Antibody mutations against a YlxP-like protein

The target is a YlxP-like protein from Lentisphaerota: MIVGILTLELDIPQAYSLKDKRMVLNRVRDRLRQKFNVAVAEVGENDVWNAATVGVVTVSNEQRHANRMLSTVVAYVETLRDCTVADVAMEFL

The starting antibody Fv, with heavy (H:) and light (L:) chains each numbered sequentially, is: VH: QVQLQESGPGLVKPSETLSVTCTVSGGGELDPFTNWGWIRQPPGKGLEWIGSIYYRGKTNYNPSLKSRVTISVDTSKNQFSLKLSSVTAADTAVYYCARLKRVGVDPRTGKFSRILEHWGQGTLVTVSS VL: DIQMTQSPSTLSASVGDSVTITCRASQSISSALAWYQQKPGKAPKLLIYKASTLQSGVPSRFSGSGSGTEFTLTISSLQPDDFATYYCQQYSSTPWTFGQGTKLEIK

Predicted starting complex, target first:
Amino acid sequence: MIVGILTLELDIPQAYSLKDKRMVLNRVRDRLRQKFNVAVAEVGENDVWNAATVGVVTVSNEQRHANRMLSTVVAYVETLRDCTVADVAMEFL
Amino acid sequence: QVQLQESGPGLVKPSETLSVTCTVSGGGELDPFTNWGWIRQPPGKGLEWIGSIYYRGKTNYNPSLKSRVTISVDTSKNQFSLKLSSVTAADTAVYYCARLKRVGVDPRTGKFSRILEHWGQGTLVTVSS
Amino acid sequence: DIQMTQSPSTLSASVGDSVTITCRASQSISSALAWYQQKPGKAPKLLIYKASTLQSGVPSRFSGSGSGTEFTLTISSLQPDDFATYYCQQYSSTPWTFGQGTKLEIK
Repeated sequence: MIVGILTLELDIPQAYSLKDKRMVLNRVRDRLRQKFNVAVAEVGENDVWNAATVGVVTVSNEQRHANRMLSTVVAYVETLRDCTVADVAMEFL
Repeated sequence: QVQLQESGPGLVKPSETLSVTCTVSGGGELDPFTNWGWIRQPPGKGLEWIGSIYYRGKTNYNPSLKSRVTISVDTSKNQFSLKLSSVTAADTAVYYCARLKRVGVDPRTGKFSRILEHWGQGTLVTVSS
Repeated sequence: DIQMTQSPSTLSASVGDSVTITCRASQSISSALAWYQQKPGKAPKLLIYKASTLQSGVPSRFSGSGSGTEFTLTISSLQPDDFATYYCQQYSSTPWTFGQGTKLEIK
């Protein structure tokens, strides 16, 4: 069993409050859960409203499969218009 | 297990460009989401971080070297490279490549914190006339 | 730039001893500190990150502590394989900087 862990640093350039940030993150989380077999949450604590860190976790029998799925998640998030992917980290357990 | 191997010229003349390449093997294949760094160590001396390369090819260089350094990635060859221009004898060192690991988020900036998780064996580059 | 100062520069000890190496930052780095072991002719090996988190595969006789500006690496029950040079490194801000090293020698 392989656990795939994807961490996304998102810029949210149109957010001007923590409420704006939460709205964007809720939308991202909901769309990811609808489209992929993943668990999604905001991770890491910071006081910045125009940036966020999102964790995405999946399980698979093979690392290559988890890698391809999580890479597809990154590509999908990059199509969203209310945030920008600033950085990515991926690891497997 | 990730393996990193540096390959360099051994000897470089002053004022020329030093070029070192890191080849990645052993399950740590290059992809756009893996981050890489370069570190050097003059013989018998301490360690100096040169720079790192991040998502979409963004780089961060040690300011002391920034005007002379370039780091690049070639995913088709599983390689990333360091170029250091206008070298002098002070640039004689063992050059190490390393894979970075995200270990957290800096609460002040919201940016990823990373460490030098796996290092290559190093390659000595000597700058001499 | 954040300066990292290690002490002592050289430390002599016997197999079975416990030793402590200290590292001081010129300004607060919170817990963004790593420790490396380097043997002659070899690359540094990551031992500890976040000041106290042990890297996978590193023996439990290695431990780290500290935050802010003062940090320690402790090696309990020294083994022959532990005689090496140890470096601390801050990753709180760029440029990332290393301590000058502590050489641990067999007595």

Nothing here is measured in a lab; the structures and the score that judges each effect are both computed.

What does mutating H:arginine 102 to threonine do to the starting design?

Prediction: The effect is positive, and this design becomes the running best. In CDR-H3, H:Arg102 lies against the target's Thr7 and Ala89. Threonine keeps only the Ala89 contact, and H:Val105 loses touch with the target's Thr53. A short polar side chain may fit beside these strands more easily, but the contacts alone do not explain the gain.

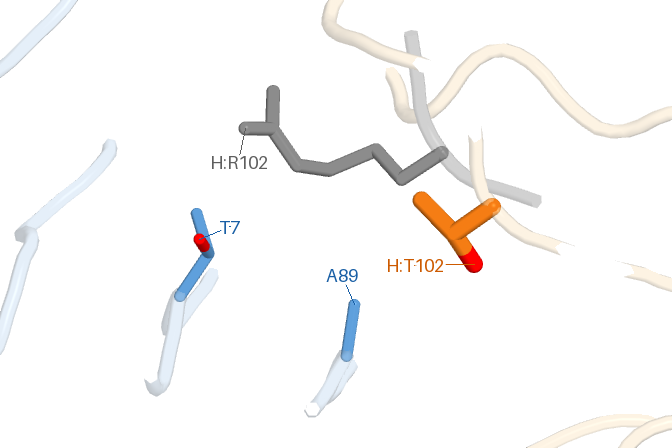
H:arginine 102 to threonine beside target Thr7 and Ala89, with the old side chain gray, the new one orange and target residues blue. Only one of the repeated predictions is pictured each time, with dashes for its possible hydrogen bonds; the text goes by what most predictions agree on, which may be fewer bonds.

What follows from combining H:aspartate 31 to serine, H:tyrosine 55 to aspartate and H:arginine 114 to glycine?

Prediction: The design is far inferior by the score and is dropped. In the running best, H:Asp31 has no stable contact, while H:Tyr55 in CDR-H2 covers target Val74, Val85, Asp87 and Val88 and hydrogen-bonds to Glu78. H:Arg114 in CDR-H3 forms a salt bridge with target Asp87 and a hydrogen bond to the Val88 backbone. The variant cannot be placed reliably, perhaps because it sheds a ring and a positive charge while bringing a carboxylate to an acidic surface.

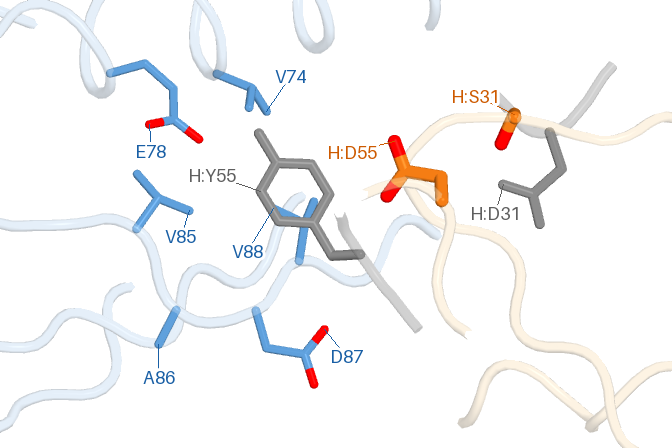
H:tyrosine 55 to aspartate and H:aspartate 31 to serine, overlaid on the earlier pose with target Val74, Glu78 and Val85 to Val88.

How does H:leucine 30 to phenylalanine fare?

Prediction: The mutation is predicted to be about neutral, so the running best stands. Neither side chain at this CDR-H1 position makes lasting contact with the target, which probably leaves the added ring little to contribute.

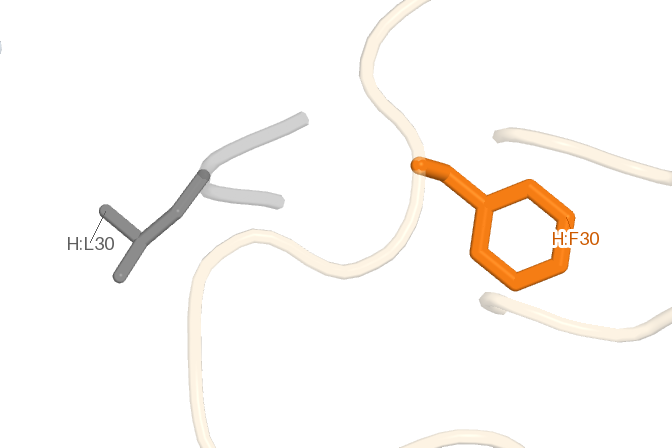
H:leucine 30 to phenylalanine, with no target residue near enough to draw.

What happens when H:phenylalanine 33 to tyrosine accompanies H:arginine 114 to tyrosine?

Prediction: This is a much poorer predicted binder, and neither mutation is kept. H:Phe33 in CDR-H1 normally rests on a largely nonpolar target patch formed by Ser71 and Val74 in a helix and Val88 and Met90 in a strand. The variant's placement is uncertain. Losing the salt bridge from H:Arg114 to target Asp87 is a plausible cause, though the added hydroxyl at H:33 could contribute.

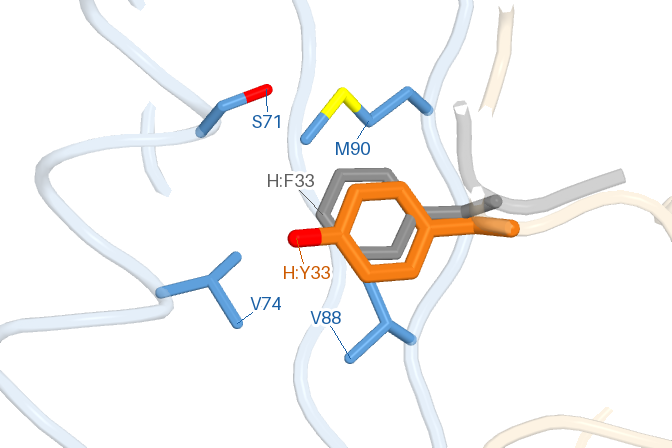
H:phenylalanine 33 to tyrosine among target Ser71, Val74, Val88 and Met90.

And if H:arginine 114 to tyrosine is paired with H:proline 32 to glutamine?

Prediction: The predicted effect is strongly negative, and the pair is discarded. No dependable complex emerges. H:Pro32 has no persistent target contact, although it may shape CDR-H1. Suspicion falls on H:114, where a neutral ring cannot reproduce arginine's charge pairing with target Asp87.

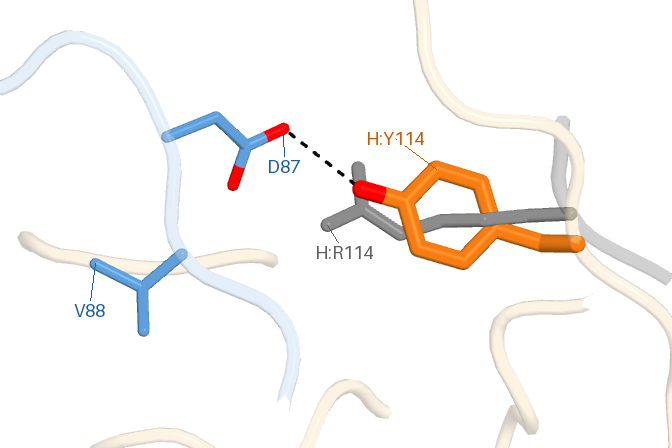
H:arginine 114 to tyrosine near target Asp87 and Val88.

What is the effect of H:tyrosine 54 to phenylalanine with H:phenylalanine 112 to isoleucine?

Prediction: The design is superior by the score, and both mutations enter the running best. Either ring at H:54 only grazes target Asp87. In CDR-H3, H:Ile112 keeps phenylalanine's contacts with target Thr7, Glu9, Asp87, Val88 and Ala89 and recovers a backbone hydrogen bond to Glu9 seen in the starting design. H:Thr102 now reaches target Glu91, while H:Tyr55 leaves Asp87. Isoleucine may seat the loop better, but the credit cannot be divided between the mutations.

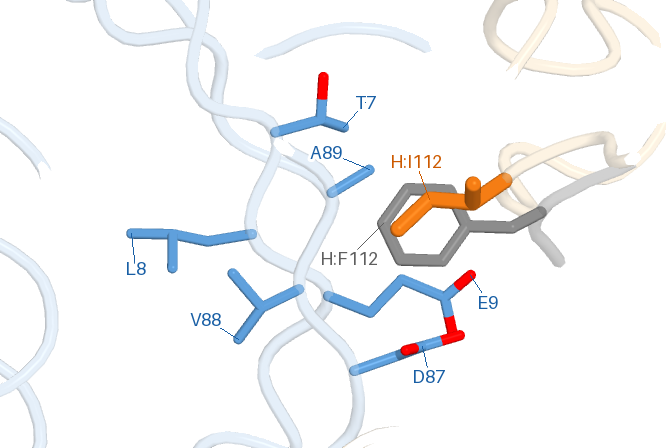
H:phenylalanine 112 to isoleucine with target Thr7 to Glu9 and Asp87 to Ala89.

How does the design respond to H:isoleucine 112 to valine?

Prediction: The mutation is predicted to be highly deleterious, so isoleucine stays. Valine still touches target Thr7 and Ala89 but loses Glu9, Asp87 and Val88, along with the backbone hydrogen bond. H:Tyr55 also trades its packing against target Glu78 for Asp87. Although only one carbon smaller, valine seems too short to span these strands.

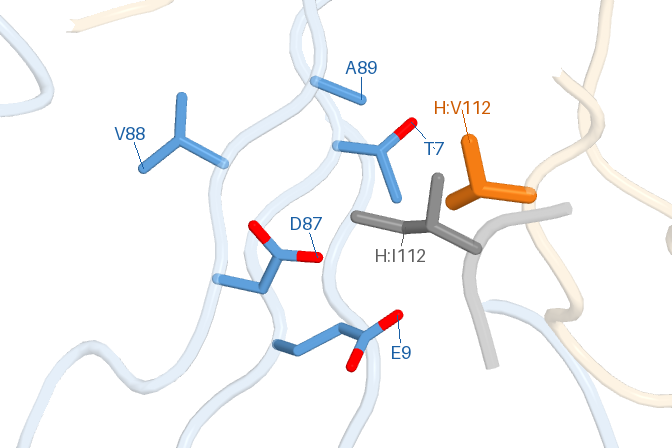
H:isoleucine 112 to valine with target Thr7, Glu9 and Asp87 to Ala89.

What comes of H:tyrosine 55 to isoleucine, H:arginine 56 to glutamine and H:lysine 111 to glutamine together?

Prediction: By the score this design is far inferior, and it is set aside. In the running best, target Glu78 takes a hydrogen bond from H:Tyr55 and a salt bridge from H:Arg56, while target Glu9 pairs with H:Lys111. The variant has no trustworthy arrangement on the target. Removing the hydroxyl and both positive charges probably leaves these glutamates poorly matched.

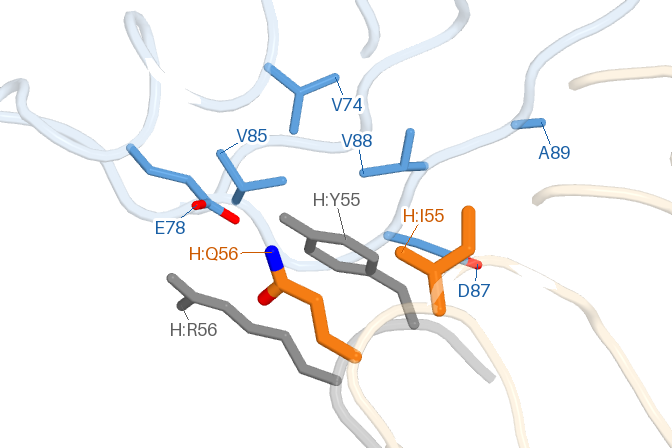
H:tyrosine 55 to isoleucine and H:arginine 56 to glutamine, overlaid on the earlier pose near target Val74, Glu78, Val85 and Val88.

Where do H:phenylalanine 33 to tyrosine and H:isoleucine 112 to phenylalanine lead?

Prediction: They give a poorer predicted binder and are not carried forward. Both positions keep their target partners, including the backbone bond to Glu9. Elsewhere, H:Thr102 loses target Glu91, and H:Tyr55 packs against target Asp87 instead of Glu78. The larger ring at H:112 may shift the loops, or a hydroxyl may be unwelcome on the nonpolar patch; the contacts do not settle it.

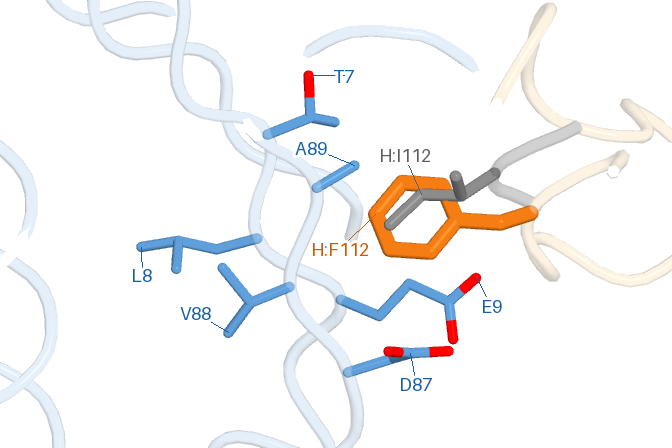
H:isoleucine 112 to phenylalanine beside target Thr7 to Glu9 and Asp87 to Ala89.

What does H:tyrosine 55 to phenylalanine do alone?

Prediction: Its predicted effect is large and negative, so tyrosine remains. The ring still lies against target Val74, Glu78, Val85 and Val88, but the hydrogen bond to Glu78 is gone. Because only the hydroxyl differs, this is good evidence that the bond matters in the modelled complex.

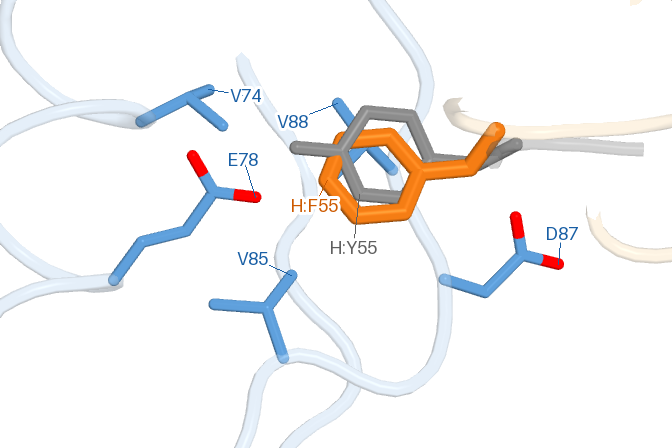
H:tyrosine 55 to phenylalanine with target Val74, Glu78, Val85, Asp87 and Val88.

How does H:threonine 102 to isoleucine compare with the running best?

Prediction: It is far inferior by the score and is not adopted. H:Thr102 touches target Ala89 and Glu91, whereas the isoleucine variant cannot be positioned with confidence. Both side chains branch at the beta carbon, so the likely trouble is exchanging a hydroxyl for nonpolar bulk beside a glutamate.

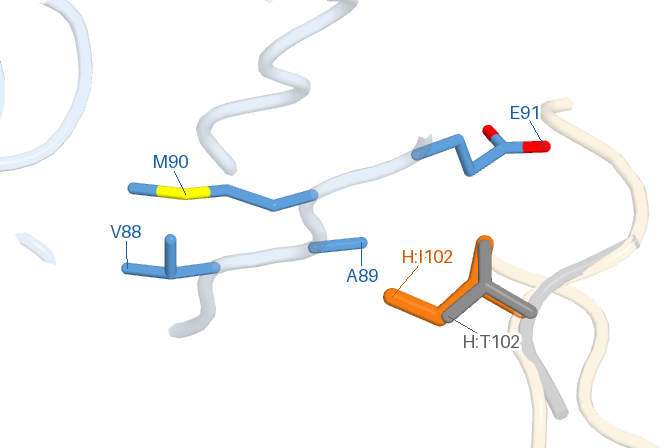
H:threonine 102 to isoleucine, overlaid on the earlier pose with target Val88 to Glu91.

What about H:arginine 56 to asparagine plus H:arginine 114 to tryptophan?

Prediction: The pair is predicted to be severely deleterious, and both arginines stay. They supply salt bridges to target Glu78 on the helix and Asp87 on the strand, and the variant lacks a reliable placement. Both replacements can donate hydrogen bonds, but neither offers arginine's charge or flexible reach, which may be what these acids need.

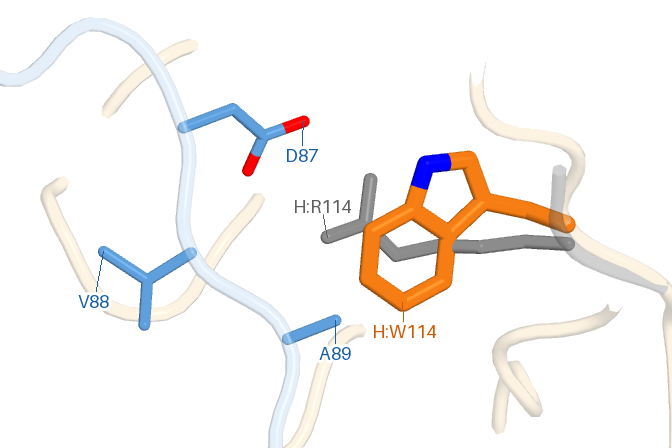
H:arginine 114 to tryptophan, overlaid on the earlier pose with target Asp87 to Ala89.

What results from H:threonine 102 to isoleucine with H:arginine 114 to tyrosine?

Prediction: The result is a far poorer predicted binder, leaving the running best unchanged. The original residues meet the target along the strand from Asp87 to Glu91; the new contacts are too uncertain to read. Since H:Ile102 alone is already very damaging, this design says little about H:114.

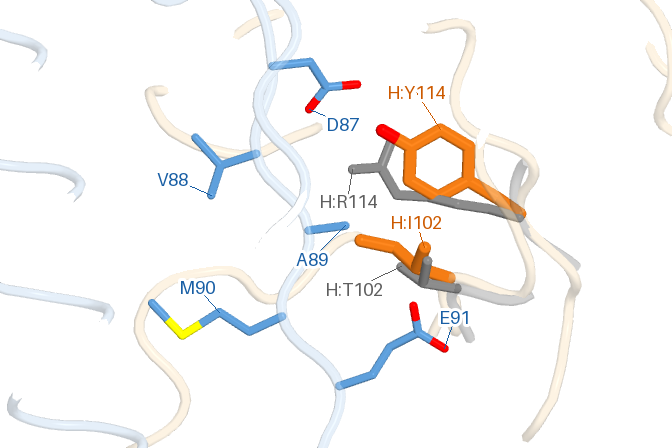
H:threonine 102 to isoleucine and H:arginine 114 to tyrosine, overlaid on the earlier pose with target Asp87 to Glu91.

How does H:threonine 102 to leucine turn out?

Prediction: The effect is strongly negative, and threonine is retained. The antibody takes a different pose, with H:Leu102 against target Ala86, Asp87 and Val88 instead of Ala89 and Glu91. Leucine and isoleucine branch differently yet fare alike, suggesting that their shared hydrophobic bulk is the problem.

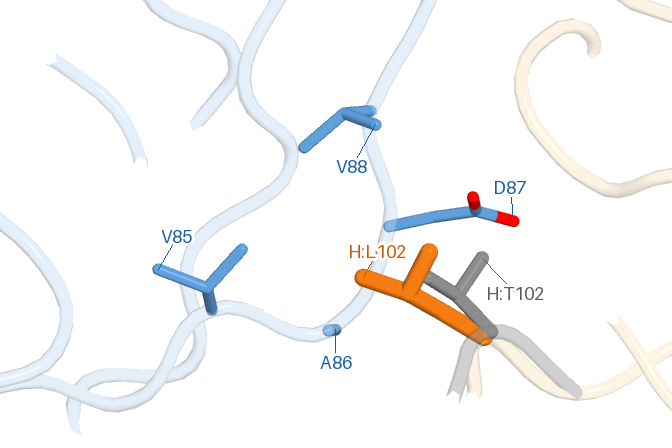
H:threonine 102 to leucine, with the earlier binder overlaid on the new pose near target Val85 to Val88.

What do H:threonine 102 to isoleucine, H:lysine 111 to phenylalanine and H:isoleucine 112 to phenylalanine do jointly?

Prediction: They are predicted to be very deleterious, and none is kept. No credible complex is obtained. Beyond placing isoleucine by target Ala89 and Glu91, the design removes the charge that pairs H:Lys111 with target Glu9 and enlarges H:112 over the strands. CDR-H3 may become too nonpolar, although H:Ile102 could account for the drop by itself.

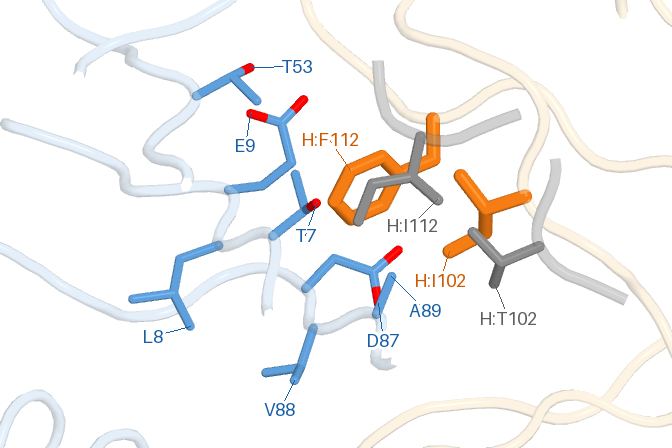
H:isoleucine 112 to phenylalanine and H:threonine 102 to isoleucine near target Thr7, Glu9, Thr53 and Asp87 to Ala89.

What is the outcome of H:asparagine 35 to tyrosine, H:threonine 102 to aspartate and H:isoleucine 112 to asparagine?

Prediction: This is a better predicted binder and becomes the running best. Where H:Asn35 in CDR-H1 has no regular contact, tyrosine touches target Val88 and hydrogen-bonds to its backbone. H:Asp102 keeps target Ala89 and exchanges Glu91 packing for a hydrogen bond to the Met90 backbone. H:Asn112 gives up packing on target Asp87 and Val88, retains Thr7, Glu9, Ala89 and the backbone bond, and adds hydrogen bonds to Glu9 and Asp87. Nearby, the H:Gly104 backbone bonds to target Glu91, and H:Lys111 gains packing against target Glu9. Satisfying the strands' polar groups probably helps, though no single mutation can be credited.

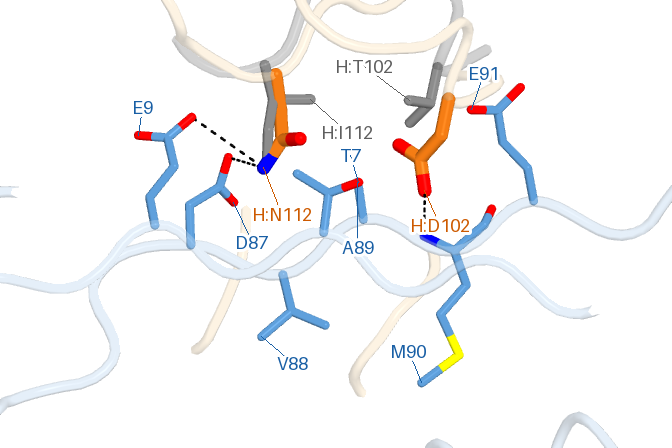
H:isoleucine 112 to asparagine and H:threonine 102 to aspartate with target Thr7, Glu9 and Asp87 to Glu91.

That design is the overall best and is far superior to the start by the score. It carries H:Tyr35, H:Phe54, H:Asp102 and H:Asn112, with the light chain unchanged: VH: QVQLQESGPGLVKPSETLSVTCTVSGGGELDPFTYWGWIRQPPGKGLEWIGSIFYRGKTNYNPSLKSRVTISVDTSKNQFSLKLSSVTAADTAVYYCARLKDVGVDPRTGKNSRILEHWGQGTLVTVSS VL: DIQMTQSPSTLSASVGDSVTITCRASQSISSALAWYQQKPGKAPKLLIYKASTLQSGVPSRFSGSGSGTEFTLTISSLQPDDFATYYCQQYSSTPWTFGQGTKLEIK

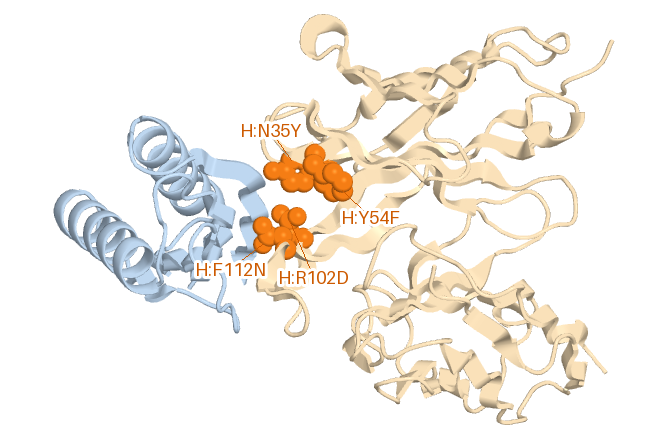
The whole final complex, with the target pale blue, the binder pale orange and side chains that differ from the start as orange spheres.

Against this target, the predictions favor heavy-chain aromatic rings on the nonpolar patch and polar partners for the surrounding acids. H:Phe33 covers target Val74, Val88 and Met90, H:Tyr35 reaches the target's Val88 backbone, and H:Tyr55 needs its hydroxyl for target Glu78. Positive side chains are favored at H:56, H:111 and H:114, facing target Glu78, Glu9 and Asp87 respectively, although these positions are only ever mutated alongside others.

At H:102, the predictions favor a small polar residue such as threonine or aspartate. At H:112, they favor one that reaches from target Glu9 to Asp87 and preserves the backbone bond, as isoleucine and asparagine do. They argue against isoleucine or leucine at H:102, valine at H:112, phenylalanine at H:55, and stripping away the interface's positive charges.